# Minibinder mutants against LptC

The target was the bacterial LPS export ABC transporter periplasmic protein LptC.

Target sequence: MTAVSKYRYWLPLLPLLALLAGVYWLDKQVQQEIAVAAGNQRHDPDGIMDNFHATKMDLQGVPRFLLSATQMRHYPDHDTTELDFPRVTMLSSERPPLYVNGNRGNVSSRGDEVLFHENVVVRRDAGGDQSAMTLKTEYLRVLPNQDWVNTDRPVTMFNLNTTVHAIGLEMDNKARTMKLLSQVRSEHHVK

Starting minibinder: DLTIRIYYDDDDDVYVLEIDDGDETVTYTADSAEATMVDDVLIYIFTDDDGDKLIVLLPPLDGDDVKLTITKDDDGNLIINIEELD

Predicted starting complex, target first:
């Protein structure tokens, strides 16, 4: 028996192995193409909740922050959450509730930032030493853990006797302060 | 009636404070104006080109009668305090 006859046993396997490798490689290309097409062209939610409600408690178990929306959608690609018609209520033992609503919203992955977009309204009813107030803007950022609210967009704030316009606003609810950042224009009327 | 207006005059490049009591209008002009609210009190700070300040304190007003008080602090700043009468 010579070395040539030993080659005869495995020589037919080479084209079969090449075919199997080709099919395997093609299958991987198709699998990757499908995955790339799905990932590149789709931003699909993995969680949808209608009539969404959430409550955040303080360390004493007292509600401090209420969030609701007509729909919540979680997107896994960036770990983001989108809200339709979000509503936030900020509660305090010492102040009337602060209400925030808008047409669209986003919640950060850790739930430490809520963004409001489009027709944003901040409202407080009168109560205690606090007067009623309405503030309108196109964009608002809320940091519930810091009791902080801000925007860099135009704002209009008004109550019964007062109208104030500005570009940008910063509100520190712990300090009970609000800063109007620039281009302030106002009118106050007292009978 | 008392009307207080704050605005920017583009022609003169100044901020304007107008106080109108129905009979007379008093105006003040400044190079800059800042607005802050603390405990629902609006605080306007006007600064002229010498660095002198006029400070206006505007609490929430829902009554008919107000008192306007003008004082000067230890630093020479003018303070306008507007308070509601009973």

All structures and changes in binding described here were computed, and none was measured.

## 1. Arg5→Ser, Leu61→Val

This mutant was a poorer predicted binder than the starting design, which remained the working design. On binder strand 1, Arg5 had lain against target Glu187, which the short serine only grazed. Loop residue Val61 kept leucine's contacts with target Asn161 and Val190. Binder Ile4 and Tyr44 both lost hold of target His188, which may have mattered more than either local change.

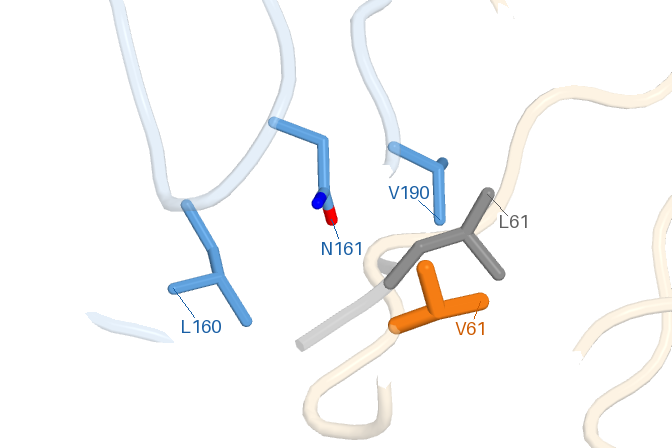
Leu61→Val near target Leu160, Asn161 and Val190, with the old side chain gray, the new one orange and target residues blue. The close-ups each come from a single predicted structure, whose polar contacts are dashed; a bond that most other predictions lack is treated as absent in the text.

## 2. Leu2→Val, Thr36→Gln, Asp40→Trp

These mutations were computed to be strongly unfavorable and were dropped. Val2 kept strand 1's backbone hydrogen bond to target Val190, and position 36 on strand 3 stayed peripheral. In the following loop, Trp40 rested against target Arg124, Gln130 and Met133 but gave up aspartate's salt bridge to Arg124. Losing that charge pair was the likeliest cost.

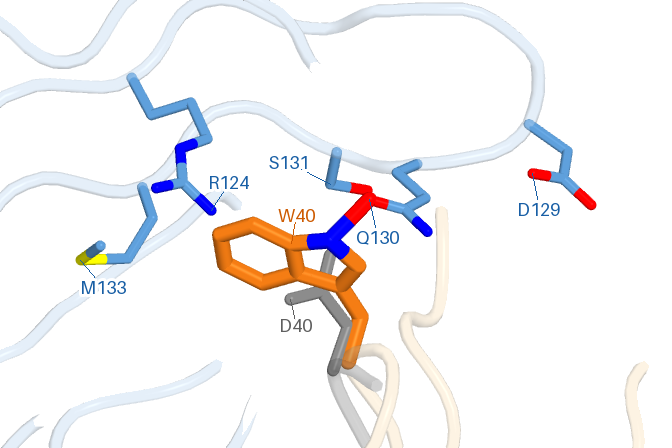
Asp40→Trp beside target Arg124, Gln130, Ser131 and Met133.

## 3. Ile6→Val, Leu42→Phe, Leu58→Ile

The result was a better predicted binder, and it became the working design. Leu42 on strand 4 had scarcely reached target Met157, Thr162, Val164 and His188, whereas phenylalanine settled against them all. Val6 (strand 1) kept the backbone bond to target Ser186, and Ile58 (strand 5) still met target His188. Fuller coverage of a largely nonpolar patch probably explained the gain, though Phe42 was not tested alone.

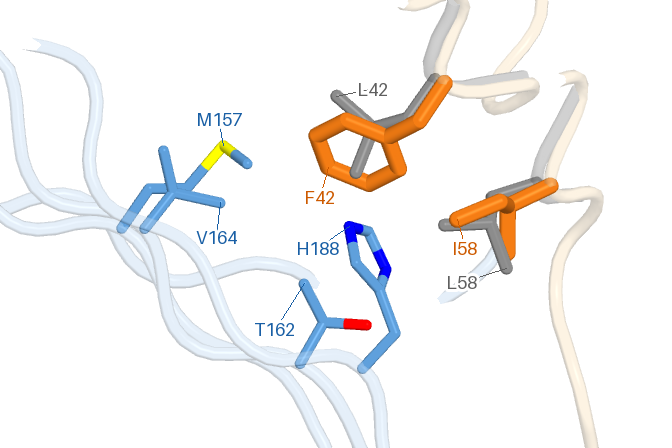
Leu42→Phe and Leu58→Ile with target Met157, Thr162, Val164 and His188.

## 4. Tyr15→Arg, Phe42→Gly, Leu61→Glu

This mutant was a far poorer predicted binder and was discarded. It could not be placed reliably on the target, so its contacts were unknown. Glycine removed the ring covering the target's Met157 patch, and glutamate put a charge where leucine had met target Val190. Tyr15 on strand 2 had only skimmed target Gln183 and Val184. Losing nonpolar contact, or destabilizing a strand with glycine, could have been responsible.

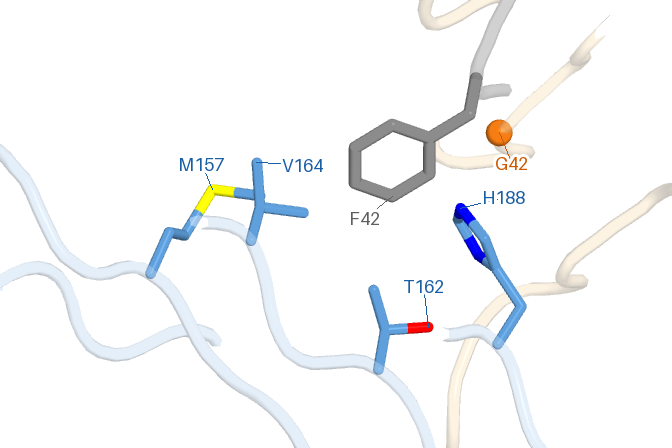
Phe42→Gly, laid onto the earlier design's pose, with target Met157, Thr162, Val164 and His188.

## 5. Tyr8→Glu, Ala35→Pro, Tyr44→His

The combination was computed to be highly unfavorable, and the working design stood. Proline has no amide hydrogen to donate, and on strand 3 it lost Ala35's backbone bond to target Leu180. His44 on strand 4 still hydrogen-bonded to target His188, but lacked tyrosine's packing there and its bond to target Ser186. Either loss could have hurt. Position 8 on strand 1 remained marginal.

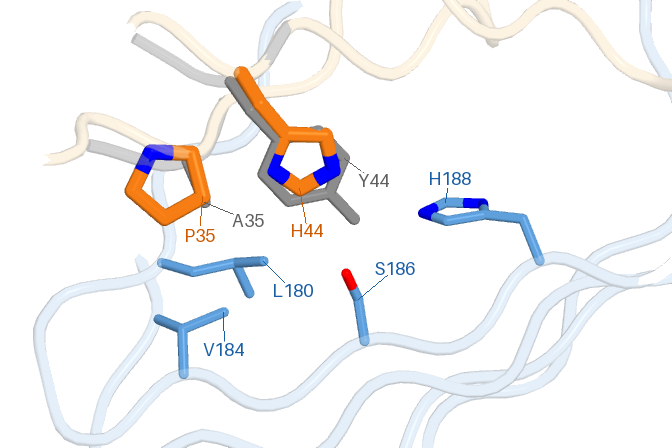
Ala35→Pro and Tyr44→His with target Leu180, Val184, Ser186 and His188.

## 6. Tyr15→Phe, Asp40→Glu, Pro60→Leu

Predicted binding was essentially unchanged, and the mutations were not kept. Glu40 lost aspartate's contacts with target Gln130 and Ser131 but preserved the salt bridge to target Arg124, suggesting that the charge was what counted. Phe15 had no stable target contact, and loop residue Leu60, like proline, only brushed the surface.

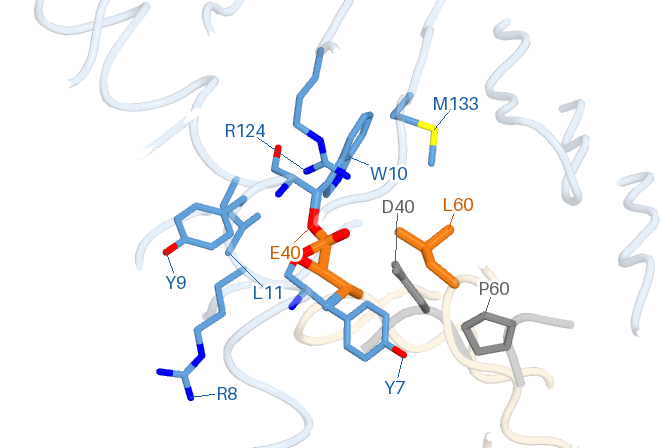
Asp40→Glu and Pro60→Leu, with target residues including Arg124 and Met133.

## 7. Leu2→Asn, Thr3→Leu, Met37→Tyr

These changes gave a poorer predicted binder and were set aside. On strand 1, Asn2 kept the backbone bond to target Val190, while Leu3 lost threonine's hydrogen bond to target His189. Tyr37 on strand 3 added contacts with target Met157 and Asn159, but nearby binder Asp39 lost its backbone bond to target Arg176. Frayed strand pairing, or a polar residue beside target Val190, may have outweighed the additions.

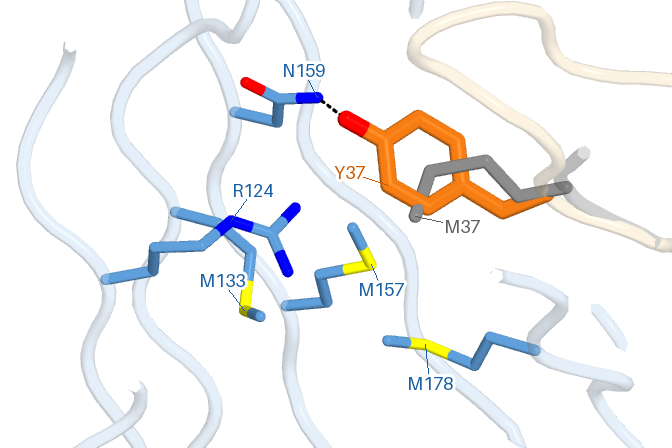
Met37→Tyr with target Met157, Asn159 and Met178.

## 8. Leu2→Ile, Ile4→Met, Leu61→Asn

This mutant was computed to be neutral and was not adopted. Ile2 and Met4 kept strand 1's backbone bonds to target Val190 and His188, bonds that need no particular side chain. Asn61 largely let go of target Val190, but binder Ile2 and Ile82 gained contact with it, perhaps compensating.

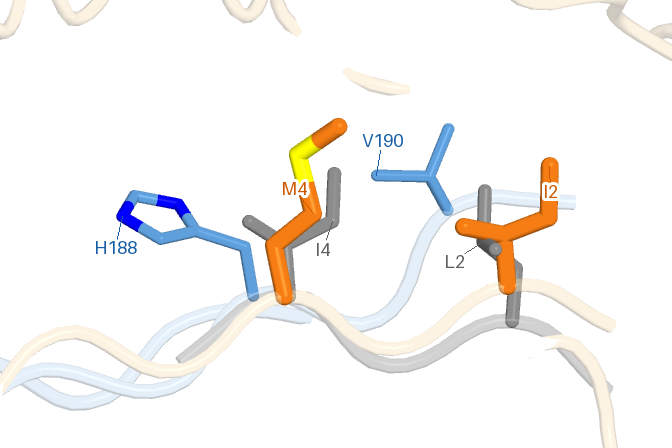
Leu2→Ile and Ile4→Met beside target His188 and Val190.

## 9. Asp1→Ser, Ala33→Leu

The pair was computed to be favorable and entered the working design. Ala33 on strand 3 had made no lasting target contact, whereas the longer leucine reached target Val184. At the N-terminus, Ser1 kept aspartate's contact with target Lys191 but not with His189. The added nonpolar contact was the more plausible source of the gain.

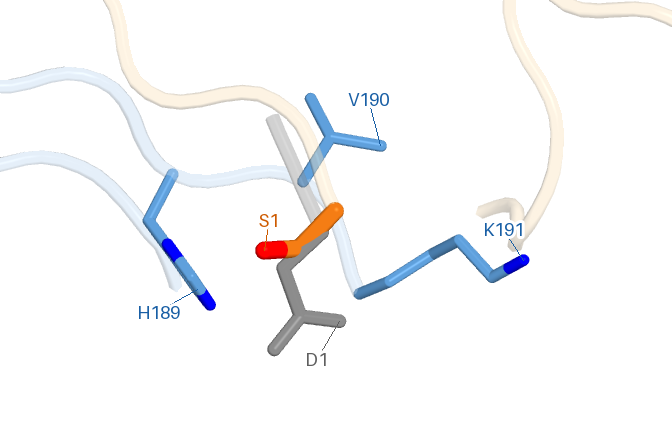
Asp1→Ser near target His189, Val190 and Lys191.

## 10. Phe42→Tyr, Leu61→Ile, Asp64→Arg

This mutant was neither a better nor a poorer predicted binder, so the working design was retained. Tyr42 covered the same target patch as phenylalanine, its hydroxyl bringing no evident benefit. Ile61 kept leucine's contacts with target Asn161 and Val190. Charge reversal at loop position 64 removed only a glancing contact with target Val190 and Lys191.

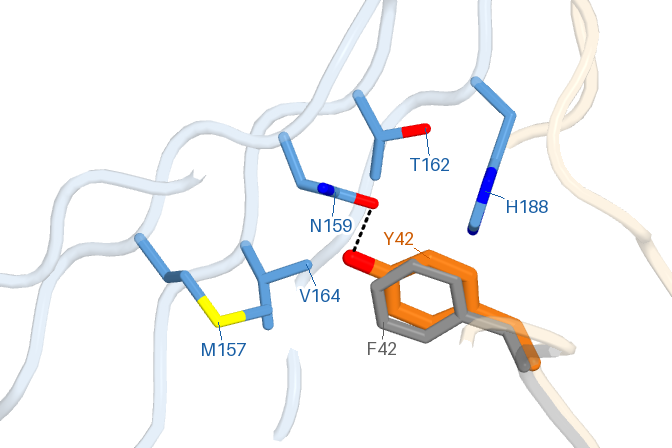
Phe42→Tyr with target Met157, Thr162, Val164 and His188.

## 11. Thr3→Phe, Tyr7→Phe, Met37→Val

The computed effect was negligible, and none of these was carried forward. Phe3 leaned on target His189 in place of threonine's hydrogen bond, which therefore seemed dispensable. Further along strand 1, Phe7 lay against target Arg185 as tyrosine had. The smaller Val37 kept both the backbone bond and the side-chain contact with target Met178.

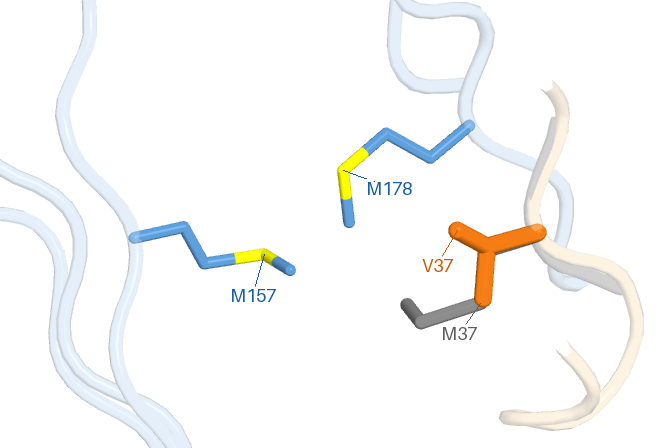
Met37→Val near target Met157 and Met178.

## 12. Val6→Ile, Thr36→Ser

Predicted binding stayed level, as the working design stayed in place. Restoring isoleucine preserved the backbone bond to target Ser186, suggesting that Val6 had contributed little to mutant 3. Ser36 loosened threonine's contact with target Lys179 at no apparent cost.

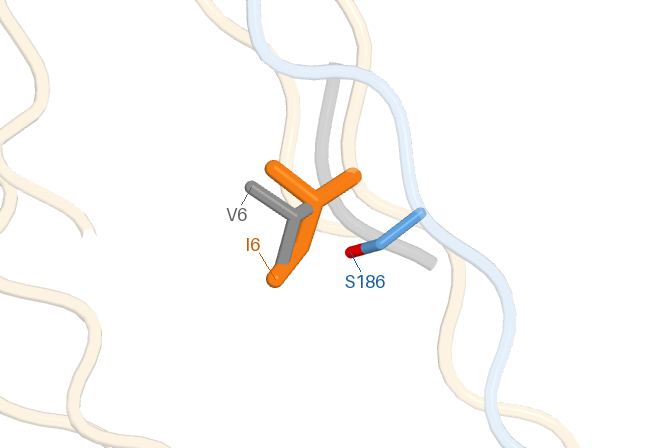
Val6→Ile beside target Ser186.

## 13. Thr36→Val, Asp40→Glu

These mutations were also computed to be neutral and were left out. Valine, similar in shape to threonine, kept the contact with target Lys179. Glu40 held the salt bridge to target Arg124 and added contacts with Gln130 and Ser131 of the target. Either acid appeared to serve.

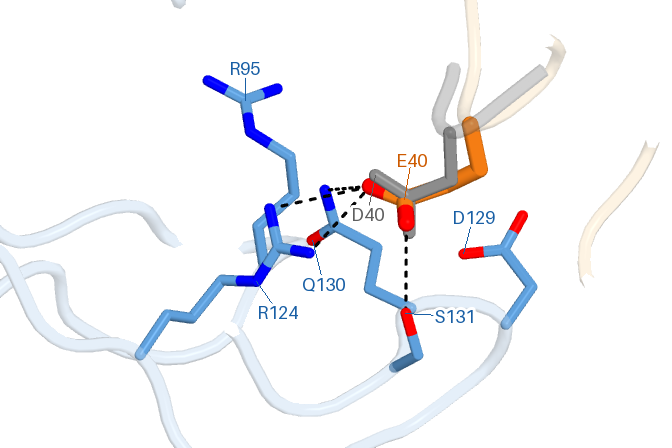
Asp40→Glu with target Arg95, Arg124, Gln130 and Ser131.

## 14. Tyr7→Asp, Thr36→Ser, Leu57→Tyr

Together these made a better predicted binder, the new working design. Tyr7 had merely rested against target Arg185, whereas aspartate formed a salt bridge with it. Neighboring binder Tyr8 gained a backbone hydrogen bond to that arginine and packed against it and target Gln183. Ser36 again loosened the contact with target Lys179, and position 57 on strand 5 stayed off the interface. Asp7 was thus the probable contributor, although an indirect effect of Tyr57 could not be excluded.

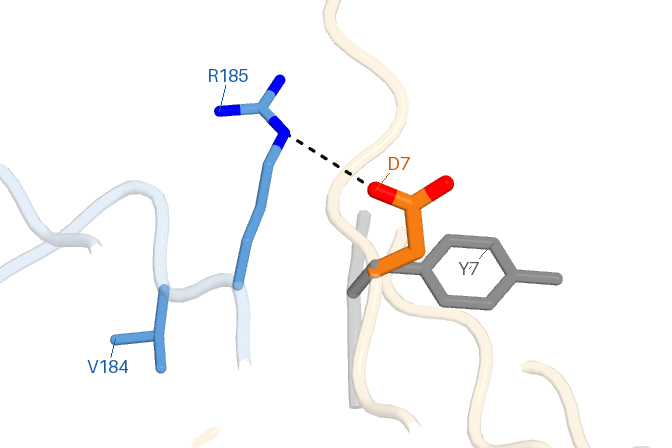
Tyr7→Asp beside target Val184 and Arg185.

## 15. Arg5→Asn, Met37→Trp, Phe42→Trp

This mutant was a comparable predicted binder and was not kept. Asn5 gave up arginine's salt bridge to target Glu187. Trp37 extended to target Met133, Met157 and Asn159, while Trp42 traded target Thr162 for Met178 and Leu180. The extra packing may have offset the lost charge pair, or neither may have mattered much.

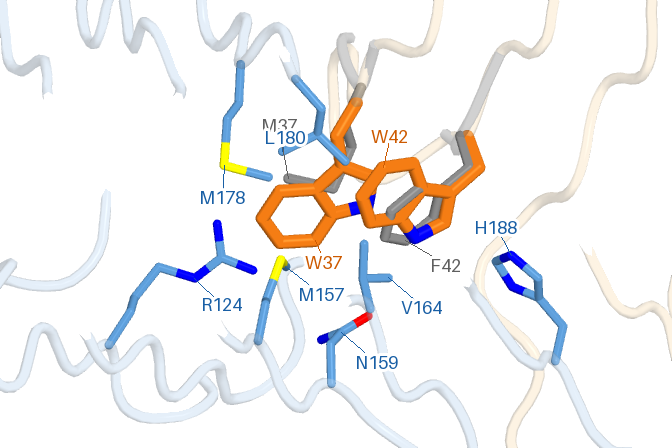
Phe42→Trp and Met37→Trp with target Met157, Asn159, Val164, Met178, Leu180 and His188.

## 16. Thr3→His, Val66→Tyr

No appreciable change in binding was computed, and the working design was unaltered. His3 lost threonine's hydrogen bond to target His189 and only grazed target Glu187. On strand 6, Tyr66 made slighter contact with target Val190 than valine had. Both contacts seemed to be of minor importance.

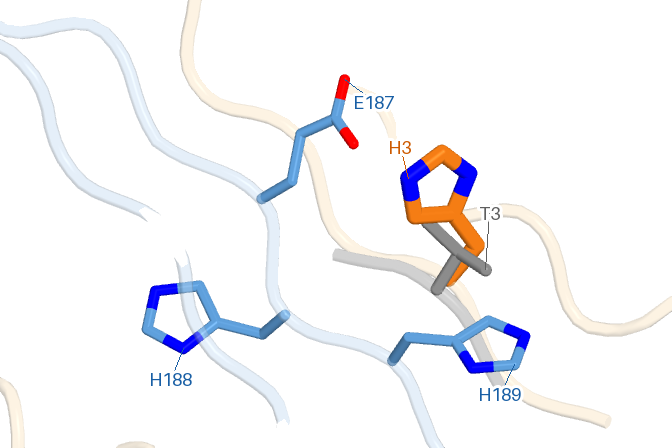
Thr3→His near target Glu187, His188 and His189.

## 17. Leu33→Val, Tyr44→Leu, Val66→Ile

This set was computed to be unfavorable and was dropped. Val33 and Ile66 still met target Val184 and Val190, respectively. Leu44, lacking ring and hydroxyl, lost tyrosine's hydrogen bonds to target Ser186 and His188 and left the interface, while binder Phe42 lost contact with target Met157 and Thr162. Removing Tyr44 was the likeliest cause, in line with mutants 1 and 5, where its contacts also weakened.

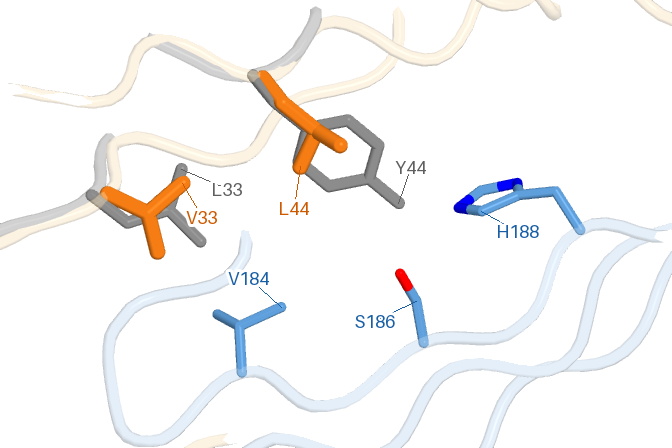
Tyr44→Leu and Leu33→Val with target Val184, Ser186 and His188.

## The final design and what LptC favored

Mutant 14 was the best design overall, a far better predicted binder than the start, with a confidently modelled interface. It combined the mutations of mutants 3, 9 and 14.

Final sequence: SLTIRVDYDDDDDVYVLEIDDGDETVTYTADSLEASMVDDVFIYIFTDDDGDKLIVYIPPLDGDDVKLTITKDDDGNLIINIEELD

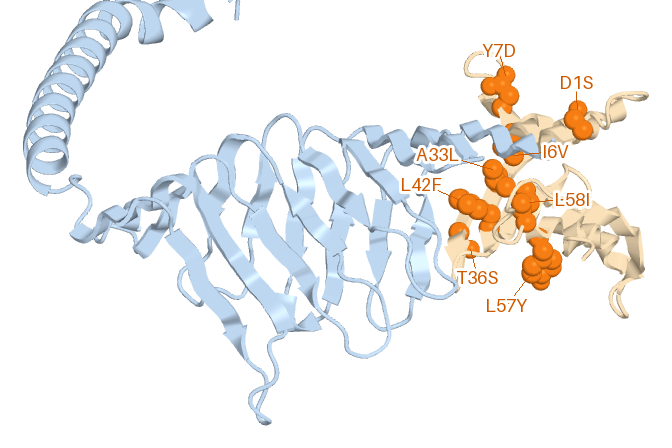
The final complex, with the target pale blue, the binder pale orange and side chains that differ from the start as orange spheres.

The predictions favored a binder that paired with the target's strands through its backbone: positions 2, 4 and 6 with target Val190, His188 and Ser186, and positions 35, 37 and 39 with target Leu180, Met178 and Arg176. Between these strands, they favored an aromatic residue at binder position 42 over target Met157 and Val164, and tyrosine at 44, hydrogen-bonded to target Ser186 and His188. Leucine at 33 supplied nonpolar contact with target Val184.

The target's arginines were best met by acids: aspartate at binder position 7 for Arg185, aspartate or glutamate at 40 for Arg124, and the unvaried Asp39 for Arg176. Binder positions 3, 36 and 37 accepted varied side chains without clear gain.

Since mutations always came in groups, these assignments were inferences. With that limit, the predictions argued against proline in a pairing strand, glycine at binder position 42, replacing Tyr44, and trading the charge at 40 for bulk.